# Design review: a nanobody against a Patescibacteria TPP-binding domain protein

The target was the thiamine pyrophosphate enzyme TPP-binding domain-containing protein from Patescibacteria group; the sequence used may be one domain of it. The binder was a nanobody of 112 residues, numbered sequentially along the chain shown rather than by an antibody scheme. Every structure and every binding outcome described here came from a structure prediction model; none was measured in an assay.

Target sequence: MTIDNIRSQIAPTWCPGCYDFIMYLGIENALKALDIPKEKVVIVYDIGCIGNMADFFKTYAVHSLHGRSIPTAIGIKLANPELTVIVVGGDGGIYGEGTGHFIAWARSSVDISVFVSNNNLYSLTTGQTSPTTPKGSKTKSTPLGTPNEPIDPVPLAKAVNPEIDAVSVDGHNPIEVIAAFKKAILHPGFSLVDCRQICVTFGKQLDS

Starting binder sequence: EVQLVESGGGLVQAGGSLRLSCVASGIDISNDLLAWYRQPPGNERDWVATIVFGNTFYADSVKGRFTVSRDNAKNTLYLQMNSLEPEDTATYYCWDYKADIWGQGTLVTVSS

Computed backbone of the complex, before any changes:
């Protein structure tokens, strides 16, 4: 089989139809389109369904502690500025467990790209309320409805860094995802791509 | 040599139905990510639907009215469009992730 040399021998194991497949293919396509060899790429994975992607690529990979993927990536980039450094995580990891790191490092201009699988839930642990879950949503952790307004990560990122490349995209639209990932990798500073998605397994909790 | 060819477009009255086809040649579309996009007159190309690993996803504007499907034996992607509205008027394109190619497009015109 002729392959791009970036895919591992392990086939992706997400739930059938999971939108994380679109992010996986989006990263592959962006790196291929930008002609970035896998030996120059480090992907730092946060805990979450999307973090299982670490098994599916041959790039250098670091599976960080929950919520610590951004500072890990910052350290890698500062140690070797020639690397393309990508962070991949869920909304729970990046905007919840890692909220302080996200804000602190989004304020910087360090050239990393942060790609977030945002399905408004902690899906890996069976669909609890996350910081982006809409107010009033009934989930396993908030059966009477979440009382808080969700975090809006793009305006928050722009508030701490007006020059940031931060965008929220429809994670269901593969060309939009690919274009945003390419732009983020090319941006000479901190970038955020917030990929809005629905968790095929637990996302129906949010319909009410 | 890899080609996508859309067909099935035409003029239809509001409330009607059309079925678009996208026939692939030179590539096996099994287990591929395929998508439908549309370009309304004078506007940019908008996403319509995606099929990947047997699962389907739809833009809010077409959800419940359009159905994407794939016939692997015929190497063909379909878009069944029901309850058509004038706002659905556009040139419809299929896109293949693996080859990163577009078809030529097929025009759908929905009259009121």
């Amino acid at each position: 089989m002729t392959i791009d040399n970036i895919r591992s021998q392990i086939a992706p194991t997400w739930c059938p139809g999971c939108y994380d497949f679109i992010m996986y293919l989006g990263i592959e396509n962006a790196l291929k389109a930008l002609d970035i060899p896998k030996e120059k790429v480090v992907i730092v994975y946060d805990i979450g369904c999307i973090g299982n992607m670490a098994d599916f690529f041959k790039t250098y990979a670091v599976h960080s502690l929950h919520g610590r993927s951004i500072p890990t990536a910052i350290g890698i980039k500062l140690a070797n500025p020639e690397l393309t450094v990508i962070v991949v995580g869920g909304d729970g990891g990046i905007y919840g467990e890692g909220t302080g790191h996200f804000i602190a490092w989004a304020r910087s201009s360090v050239d990393i790209s942060v790609f977030v699988s945002n399905n408004n839930l902690y899906s890996l642990t069976t669909g609890q309320t996350s910081p982006t879950t809409p107010k009033g949503s009934k989930t396993k952790s908030t059966p009477l409805g979440t009382p808080n307004e969700p975090i809006d990560p793009v305006p928050l990122a722009k508030a701490v860094n007006p020059e940031i490349d931060a965008v929220s995209v429809d994670g269901h639209n593969p060309i939009e995802v690919i274009a945003a990932f390419k732009k983020a990798i090319l941006h000479p500073g901190f970038s955020l791509v917030d990929c809005r998605q629905i968790c095929v397994t637990f996302g129906k909790q949010l319909d009410s | 040599e890899v080609q996508l060819v859309e067909s099935g477009g035409g003029l239809v009255q509001a409330g009607g139905s059309l079925r678009l086809s996208c026939v692939a040649s030179g590539i096996d579309i099994s287990n591929d990510l395929l998508a439908w996009y549309r370009q309304p007159p004078g506007n940019e190309r908008d996403w319509v639907a995606t099929i990947v690993f047997g699962n389907t996803f739809y833009a809010d504007s077409v959800k419940g009215r359009f159905t994407v499907s794939r016939d692997n034996a015929k190497n063909t992607l379909y878009l069944q469009m029901n309850s058509l509205e004038p706002e659905d008027t556009a040139t419809y394109y299929c896109w293949d992730y693996k080859a990163d190619i577009w078809g030529q497009g097929t025009l759908v015109t929905v009259s009121s």

In its predicted pose, the starting design sat on a mostly greasy patch of the target, formed by helix residues such as Y19, F21, L25 and I175 and by loop residues including G17, H172, N173 and P174. From the binder's CDR1, L33 rested against target L25 and P174. From CDR2, F53 covered target F21, N55 lay against G17, F57 contacted G17 and Y19, and T50 hydrogen-bonded to the backbone of H172. From CDR3, W95 packed against P174 and I175, while Y97 contacted L25 and N29 and hydrogen-bonded to E28 and to the backbone of L25. Framework residues Y37, W47 and W102 filled in around target H172, N173 and I175.

Each step below was a trial of one or two mutations in the parent sequence, meaning the best design up to that point.

1. This step made two CDR2 mutations together, F53->H and F57->G. The pair is predicted to impair binding to the target. In the parent sequence, F53 packed against target F21, and F57 against G17 and Y19. Neither replacement was placed with confidence by the model. Glycine has no side chain to offer Y19, and histidine is more polar than phenylalanine, so lost greasy contact is a likely reason. The two effects cannot be separated here. The parent sequence was kept.

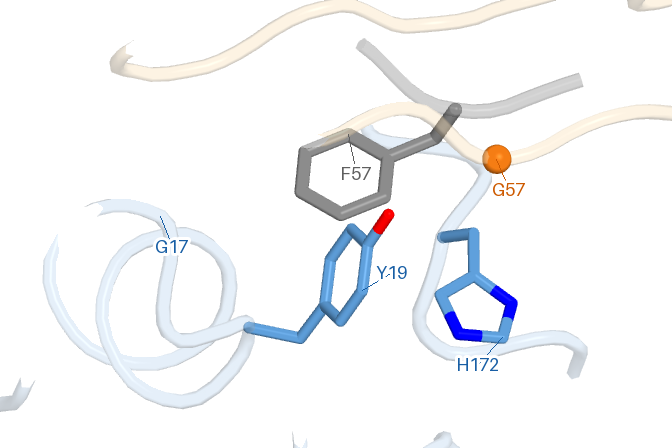
Close-up of F57->G, with the old side chain in gray, the new residue in orange and target residues G17, Y19 and H172 in blue. In every panel, a dashed line is a polar contact in that particular model; the discussion ignores those that don't recur across predictions.

2. The same two CDR2 positions were changed again, this time to tyrosine: F53->Y and F57->Y. Relative to the parent sequence, the double mutant is predicted to bind about the same. Y53 kept the contact that F53 had made with target F21. Y57 kept Y19, gave up G17, and reached H172 and I198 instead. Tyrosine retains the aromatic ring of phenylalanine, which may be why the pair was tolerated. With no predicted gain, neither mutation was carried forward.

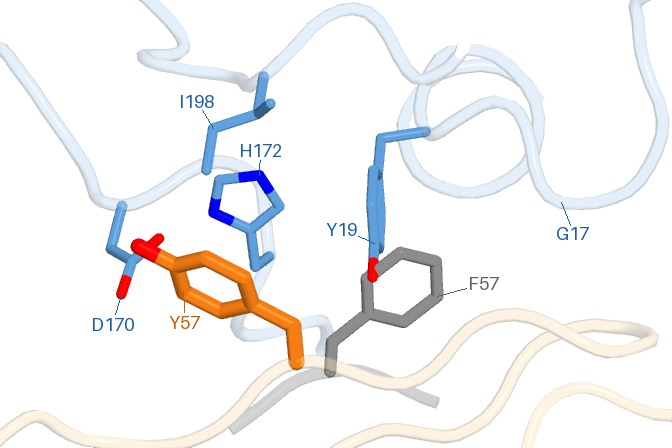
Close-up of F57->Y, with target residues G17, Y19, D170, H172 and I198.

3. In CDR1, this step introduced L33->T. The mutation is predicted to lower the binder's affinity for the target, and by a large margin. L33 had been packed against target L25 and P174, two greasy residues, whereas the model found no reliable position for T33. Threonine is smaller than leucine and carries a polar hydroxyl, so it probably fills this greasy spot poorly. L33 stayed in the parent sequence.

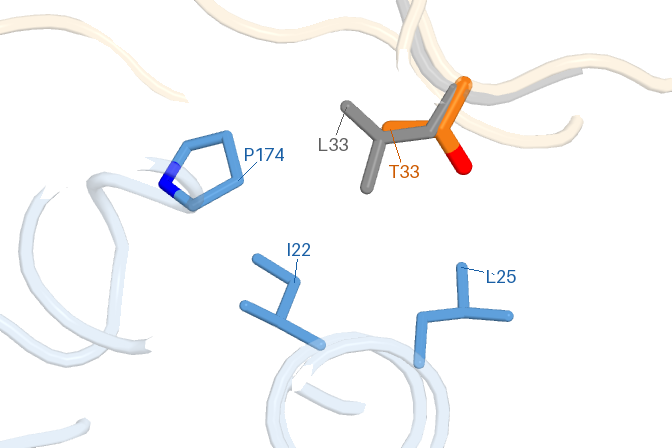
Close-up of L33->T, the variant laid onto the earlier design's pose, with target residues I22, L25 and P174.

4. The CDR2 mutation N55->I came next. It is predicted to impair binding to the target. N55 had lain against target G17; I55 turned up against F21 instead, and the binder's Y97 picked up a contact with target I178. That looks like a fair exchange, so the contacts do not explain the predicted loss. One possibility is that a polar side chain suits the loop at G17 better than a greasy one. N55 was retained.

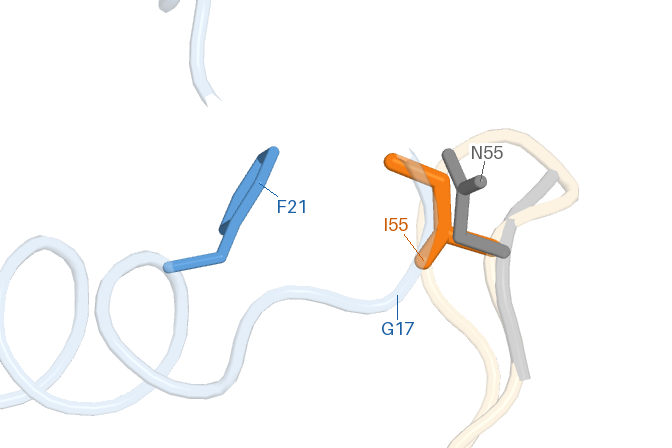
Close-up of N55->I, the old binder laid onto the new pose, with target residues G17 and F21.

5. Position 53 in CDR2 was then tested alone with F53->I. Relative to the parent sequence, this mutant is predicted to bind much worse. F53 had packed on target F21, and I53 had no dependable placement in the model. Isoleucine is greasy too, so greasiness by itself does not seem to be enough; the missing aromatic ring is the likelier reason. F53 remained.

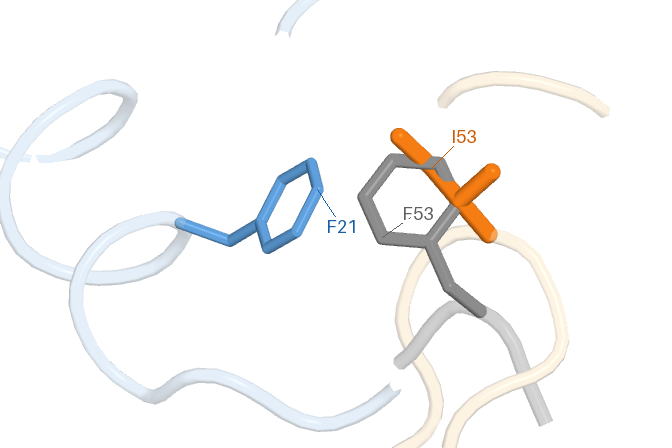
Close-up of F53->I, with target residue F21.

6. This step combined L33->Q in CDR1 with N55->K in CDR2. Introducing the two together is predicted to lower affinity for the target greatly. The parent's L33 had touched target L25 and P174, and its N55 had touched G17; the model could not settle either new side chain. Glutamine is polar, so it probably suits the greasy surface at L25 and P174 badly, but the lysine may have contributed as much or more. Both mutations were dropped.

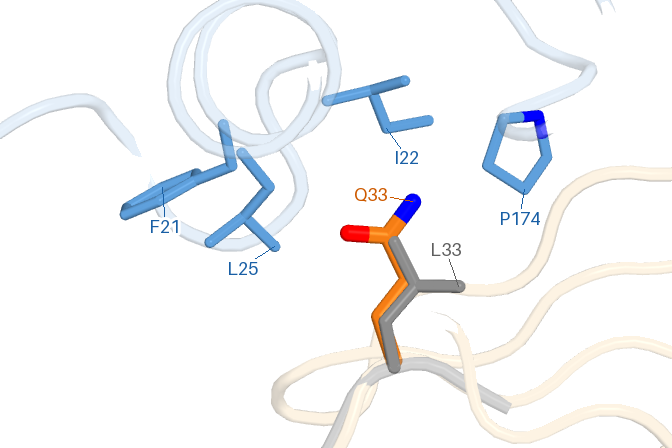
Close-up of L33->Q, the variant laid onto the earlier design's pose, with target residues F21, I22, L25 and P174.

7. F53->D put an acidic residue at the CDR2 position facing target F21. It is predicted to impair binding to the target severely. The contact between F53 and F21 had no confident counterpart once aspartate was there. A small, negatively charged side chain has little to gain from an aromatic, uncharged neighbor, which probably accounts for the result. F53 was kept once more.

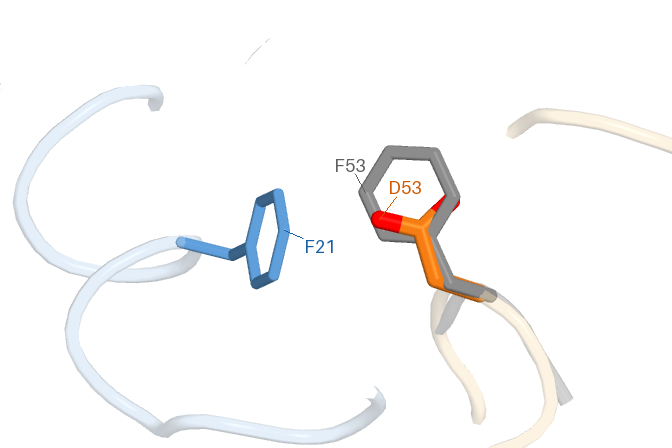
Close-up of F53->D, the variant laid onto the earlier design's pose, with target residue F21.

8. Moving to CDR3, this step made the mutation Y97->F. Relative to the parent sequence, it is predicted to bind far worse. Y97 had hydrogen-bonded to target E28 and to the backbone of L25, besides packing on L25 and N29. F97 was not confidently positioned. Phenylalanine keeps the ring but lacks tyrosine's hydroxyl, so the lost hydrogen bonding is the natural suspect. Y97 stayed in place.

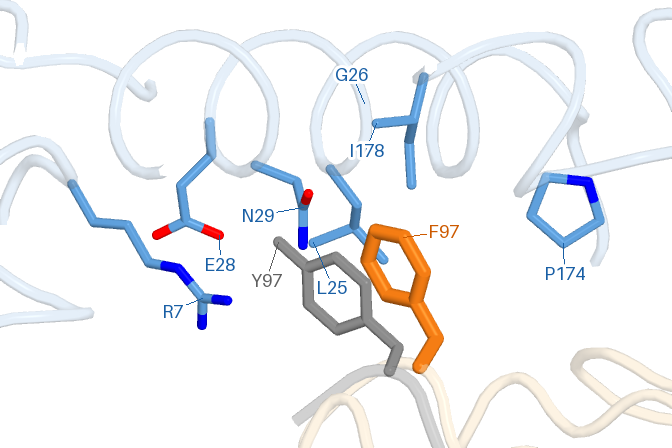
Close-up of Y97->F, with target residues R7, L25, G26, E28, N29, P174 and I178.

9. L33->M returned to the CDR1 position facing target L25 and P174. Introducing it is predicted to raise the binder's affinity for the target. M33 held the same two contacts as L33. Elsewhere, the binder's T50 now also packed on P174, and Y97 on I178. Methionine is greasy like leucine but longer and unbranched, which may let it fit this surface a little better. M33 was carried forward into the parent sequence.

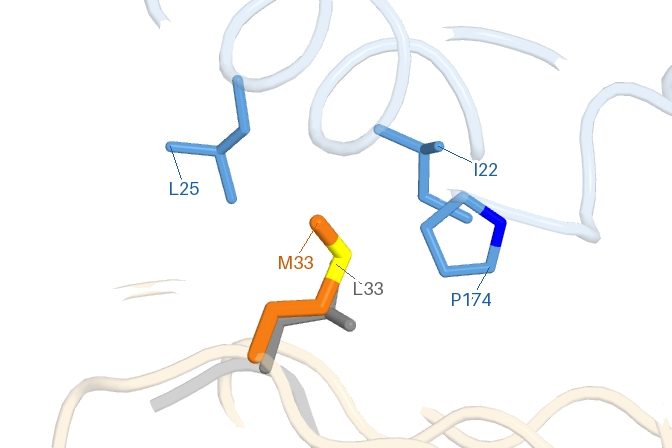
Close-up of L33->M, with target residues I22, L25 and P174.

10. With M33 in place, A35->L enlarged a nearby CDR1 residue. The mutation is predicted to impair binding to the target strongly. A35 had made only a marginal contact with target P174, and the model gave L35 no trustworthy position. Leucine is considerably bulkier than alanine, so a shortage of room is a reasonable guess. A35 was retained.

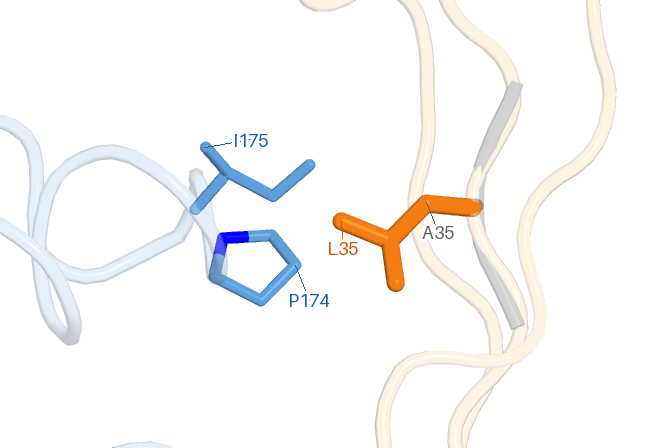
Close-up of A35->L, the variant laid onto the earlier design's pose, with target residues P174 and I175.

11. F57->Y was now tried in CDR2 without a partner, in the M33 background. Relative to the parent sequence, it is predicted to bind much worse. F57 had been packing on target G17, Y19, I22 and H172. Y57 kept the first three, exchanged H172 for C18, and added a hydrogen bond to the backbone of C18. Meanwhile, the binder's T50 lost its hydrogen bond to the backbone of H172. That loss may matter, but the contacts do not fully explain so large a drop, particularly as Y57 had been tolerated beside Y53 in the starting background. F57 was kept.

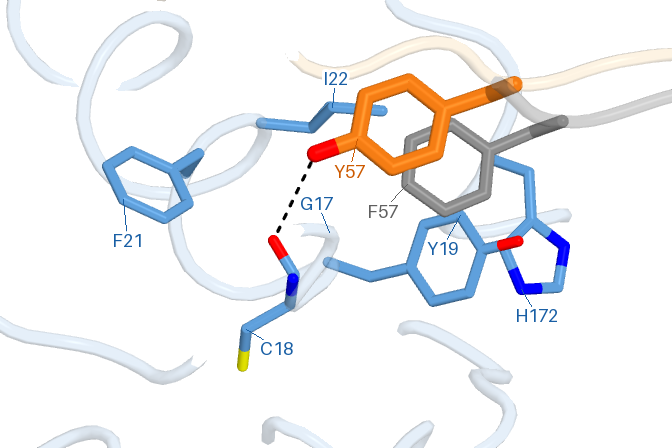
Close-up of F57->Y, with target residues G17, C18, Y19, F21, I22 and H172.

12. This step paired F53->M in CDR2 with Y97->I in CDR3. Introducing both is predicted to lower affinity for the target by a wide margin. F53 had been packing on target F21 and L25; Y97 had hydrogen-bonded to E28 and the backbone of L25 and packed on L25, N29 and I178. Neither new side chain was modelled with confidence. The pair removed an aromatic ring at 53 and a hydroxyl at 97, and either loss could be responsible. Neither mutation was adopted.

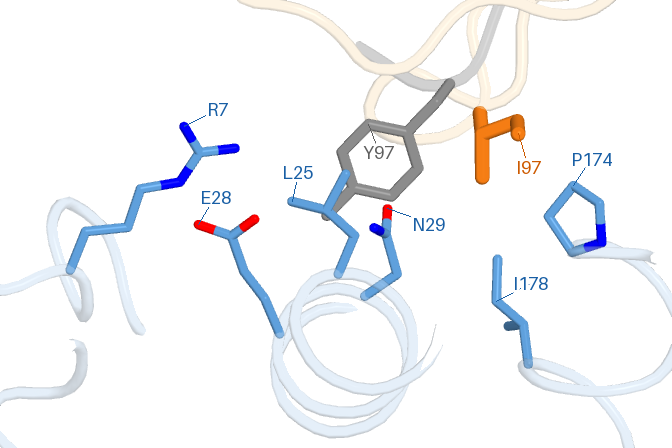
Close-up of Y97->I, with target residues R7, L25, E28, N29, P174 and I178.

13. Y97->S replaced the large CDR3 tyrosine with a small polar residue. It is predicted to improve binding to the target. S97 gave up the contacts with target L25, E28 and I178 but formed a hydrogen bond to N29, and the backbone of the binder's N31 gained one to R7. Serine, like tyrosine, carries a hydroxyl, which may be what this position favors; the predicted gain over tyrosine is harder to explain. S97 joined M33 in the parent sequence.

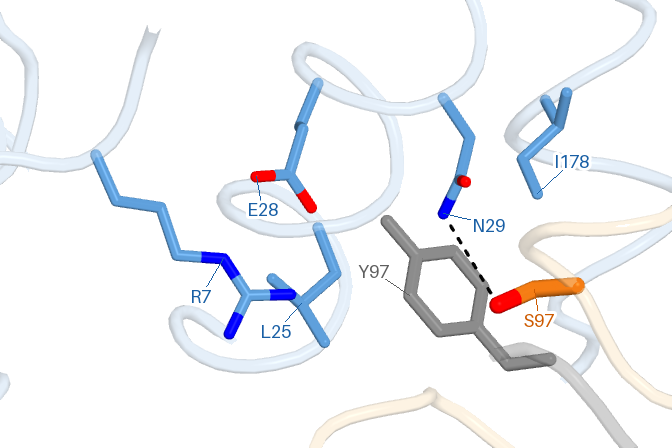
Close-up of Y97->S, with target residues R7, L25, E28, N29 and I178.

14. Two adjacent CDR2 residues changed together here, F57->H and Y58->L. Relative to the parent sequence, the double mutant is predicted to bind better. F57 had packed on target G17, C18, Y19, I22 and H172; H57 kept only Y19, I22 and H172. Y58 had made no steady contact, and L58 made just a glancing one with H172. The binder's S97 also lost its hydrogen bond to N29. With fewer contacts overall, the interface does not explain the predicted gain, nor does it show which mutation supplied it. Both were carried forward.

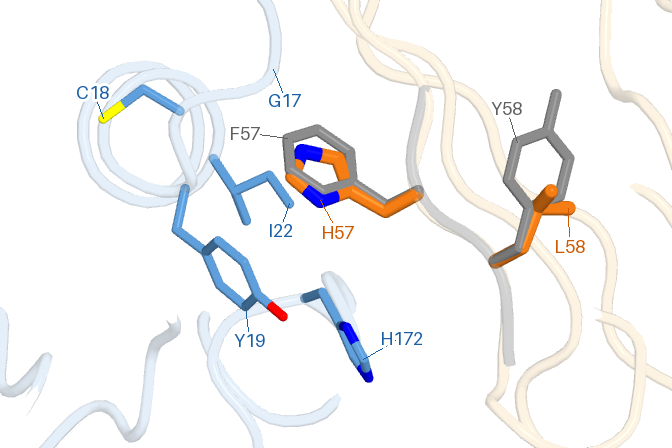
Close-up of F57->H and Y58->L, with target residues G17, C18, Y19, I22 and H172.

15. N31->M changed a CDR1 residue near target R7. Introducing it is predicted to keep the binder's affinity for the target about where it was. The hydrogen bond to R7 came from the binder's backbone at position 31, and it was present with either residue. That probably explains why the side chain mattered so little. The hydrogen bond from S97 to N29 reappeared, without a predicted benefit. N31 remained in the parent sequence.

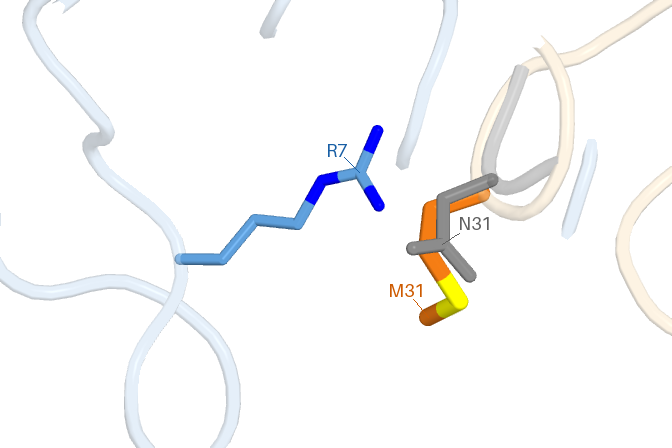
Close-up of N31->M, with target residue R7.

The overall best was therefore the design from step 14, carrying M33, H57, L58 and S97. It is predicted to bind far better than the starting design, though whether it binds at all is unknown.

Final binder sequence: EVQLVESGGGLVQAGGSLRLSCVASGIDISNDMLAWYRQPPGNERDWVATIVFGNTHLADSVKGRFTVSRDNAKNTLYLQMNSLEPEDTATYYCWDSKADIWGQGTLVTVSS

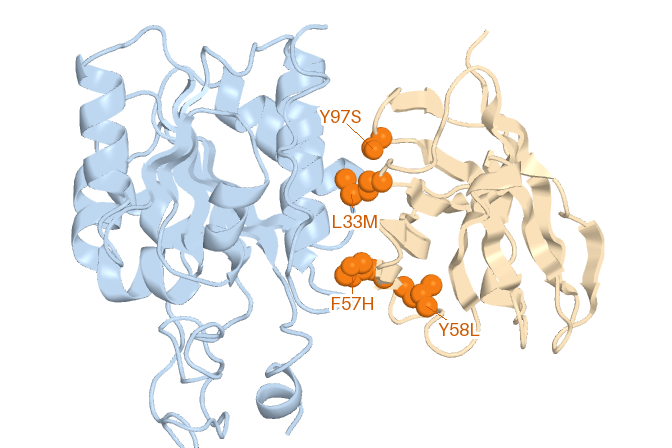
The whole final complex, with the target in pale blue, the binder in pale orange, and the side chains that differ from the start as orange spheres.

What this target wants from a binder, as far as the predictions go, is a greasy, partly aromatic surface with polar groups at particular places. Position 33, against target I22, L25 and P174, favored a long greasy side chain: methionine over leucine, with threonine strongly disfavored and glutamine doing badly in a pair. Nearby, position 35 was best left as small alanine.

Position 53, over target F21, favored an aromatic ring. Phenylalanine served throughout and tyrosine was tolerated in a pair, while isoleucine and aspartate were strongly disfavored. Histidine and methionine appeared only in losing pairs, so their own effects are uncertain. At 55, beside G17, asparagine was favored over isoleucine; lysine was tested only alongside another mutation.

Position 57, near target Y19, I22 and H172, depended on its surroundings. Histidine did well together with L58, and tyrosine was neutral in one background, beside Y53, but poor alone in another. At 97, the predictions favored a side chain with a hydroxyl, serine above tyrosine, and disfavored phenylalanine; isoleucine was tried only in a losing pair. At 31, the backbone made the contact, and swapping asparagine for methionine changed little.

The binder's Y37, W47, T50 and W95 were never mutated. Between them they still contacted target I175, H172, N173 and P174 in the final model, which makes them sensible to preserve, though untested. The main things the predictions advise against are a short polar side chain facing L25 and P174, a negative charge or a missing ring facing F21, and added bulk at 35.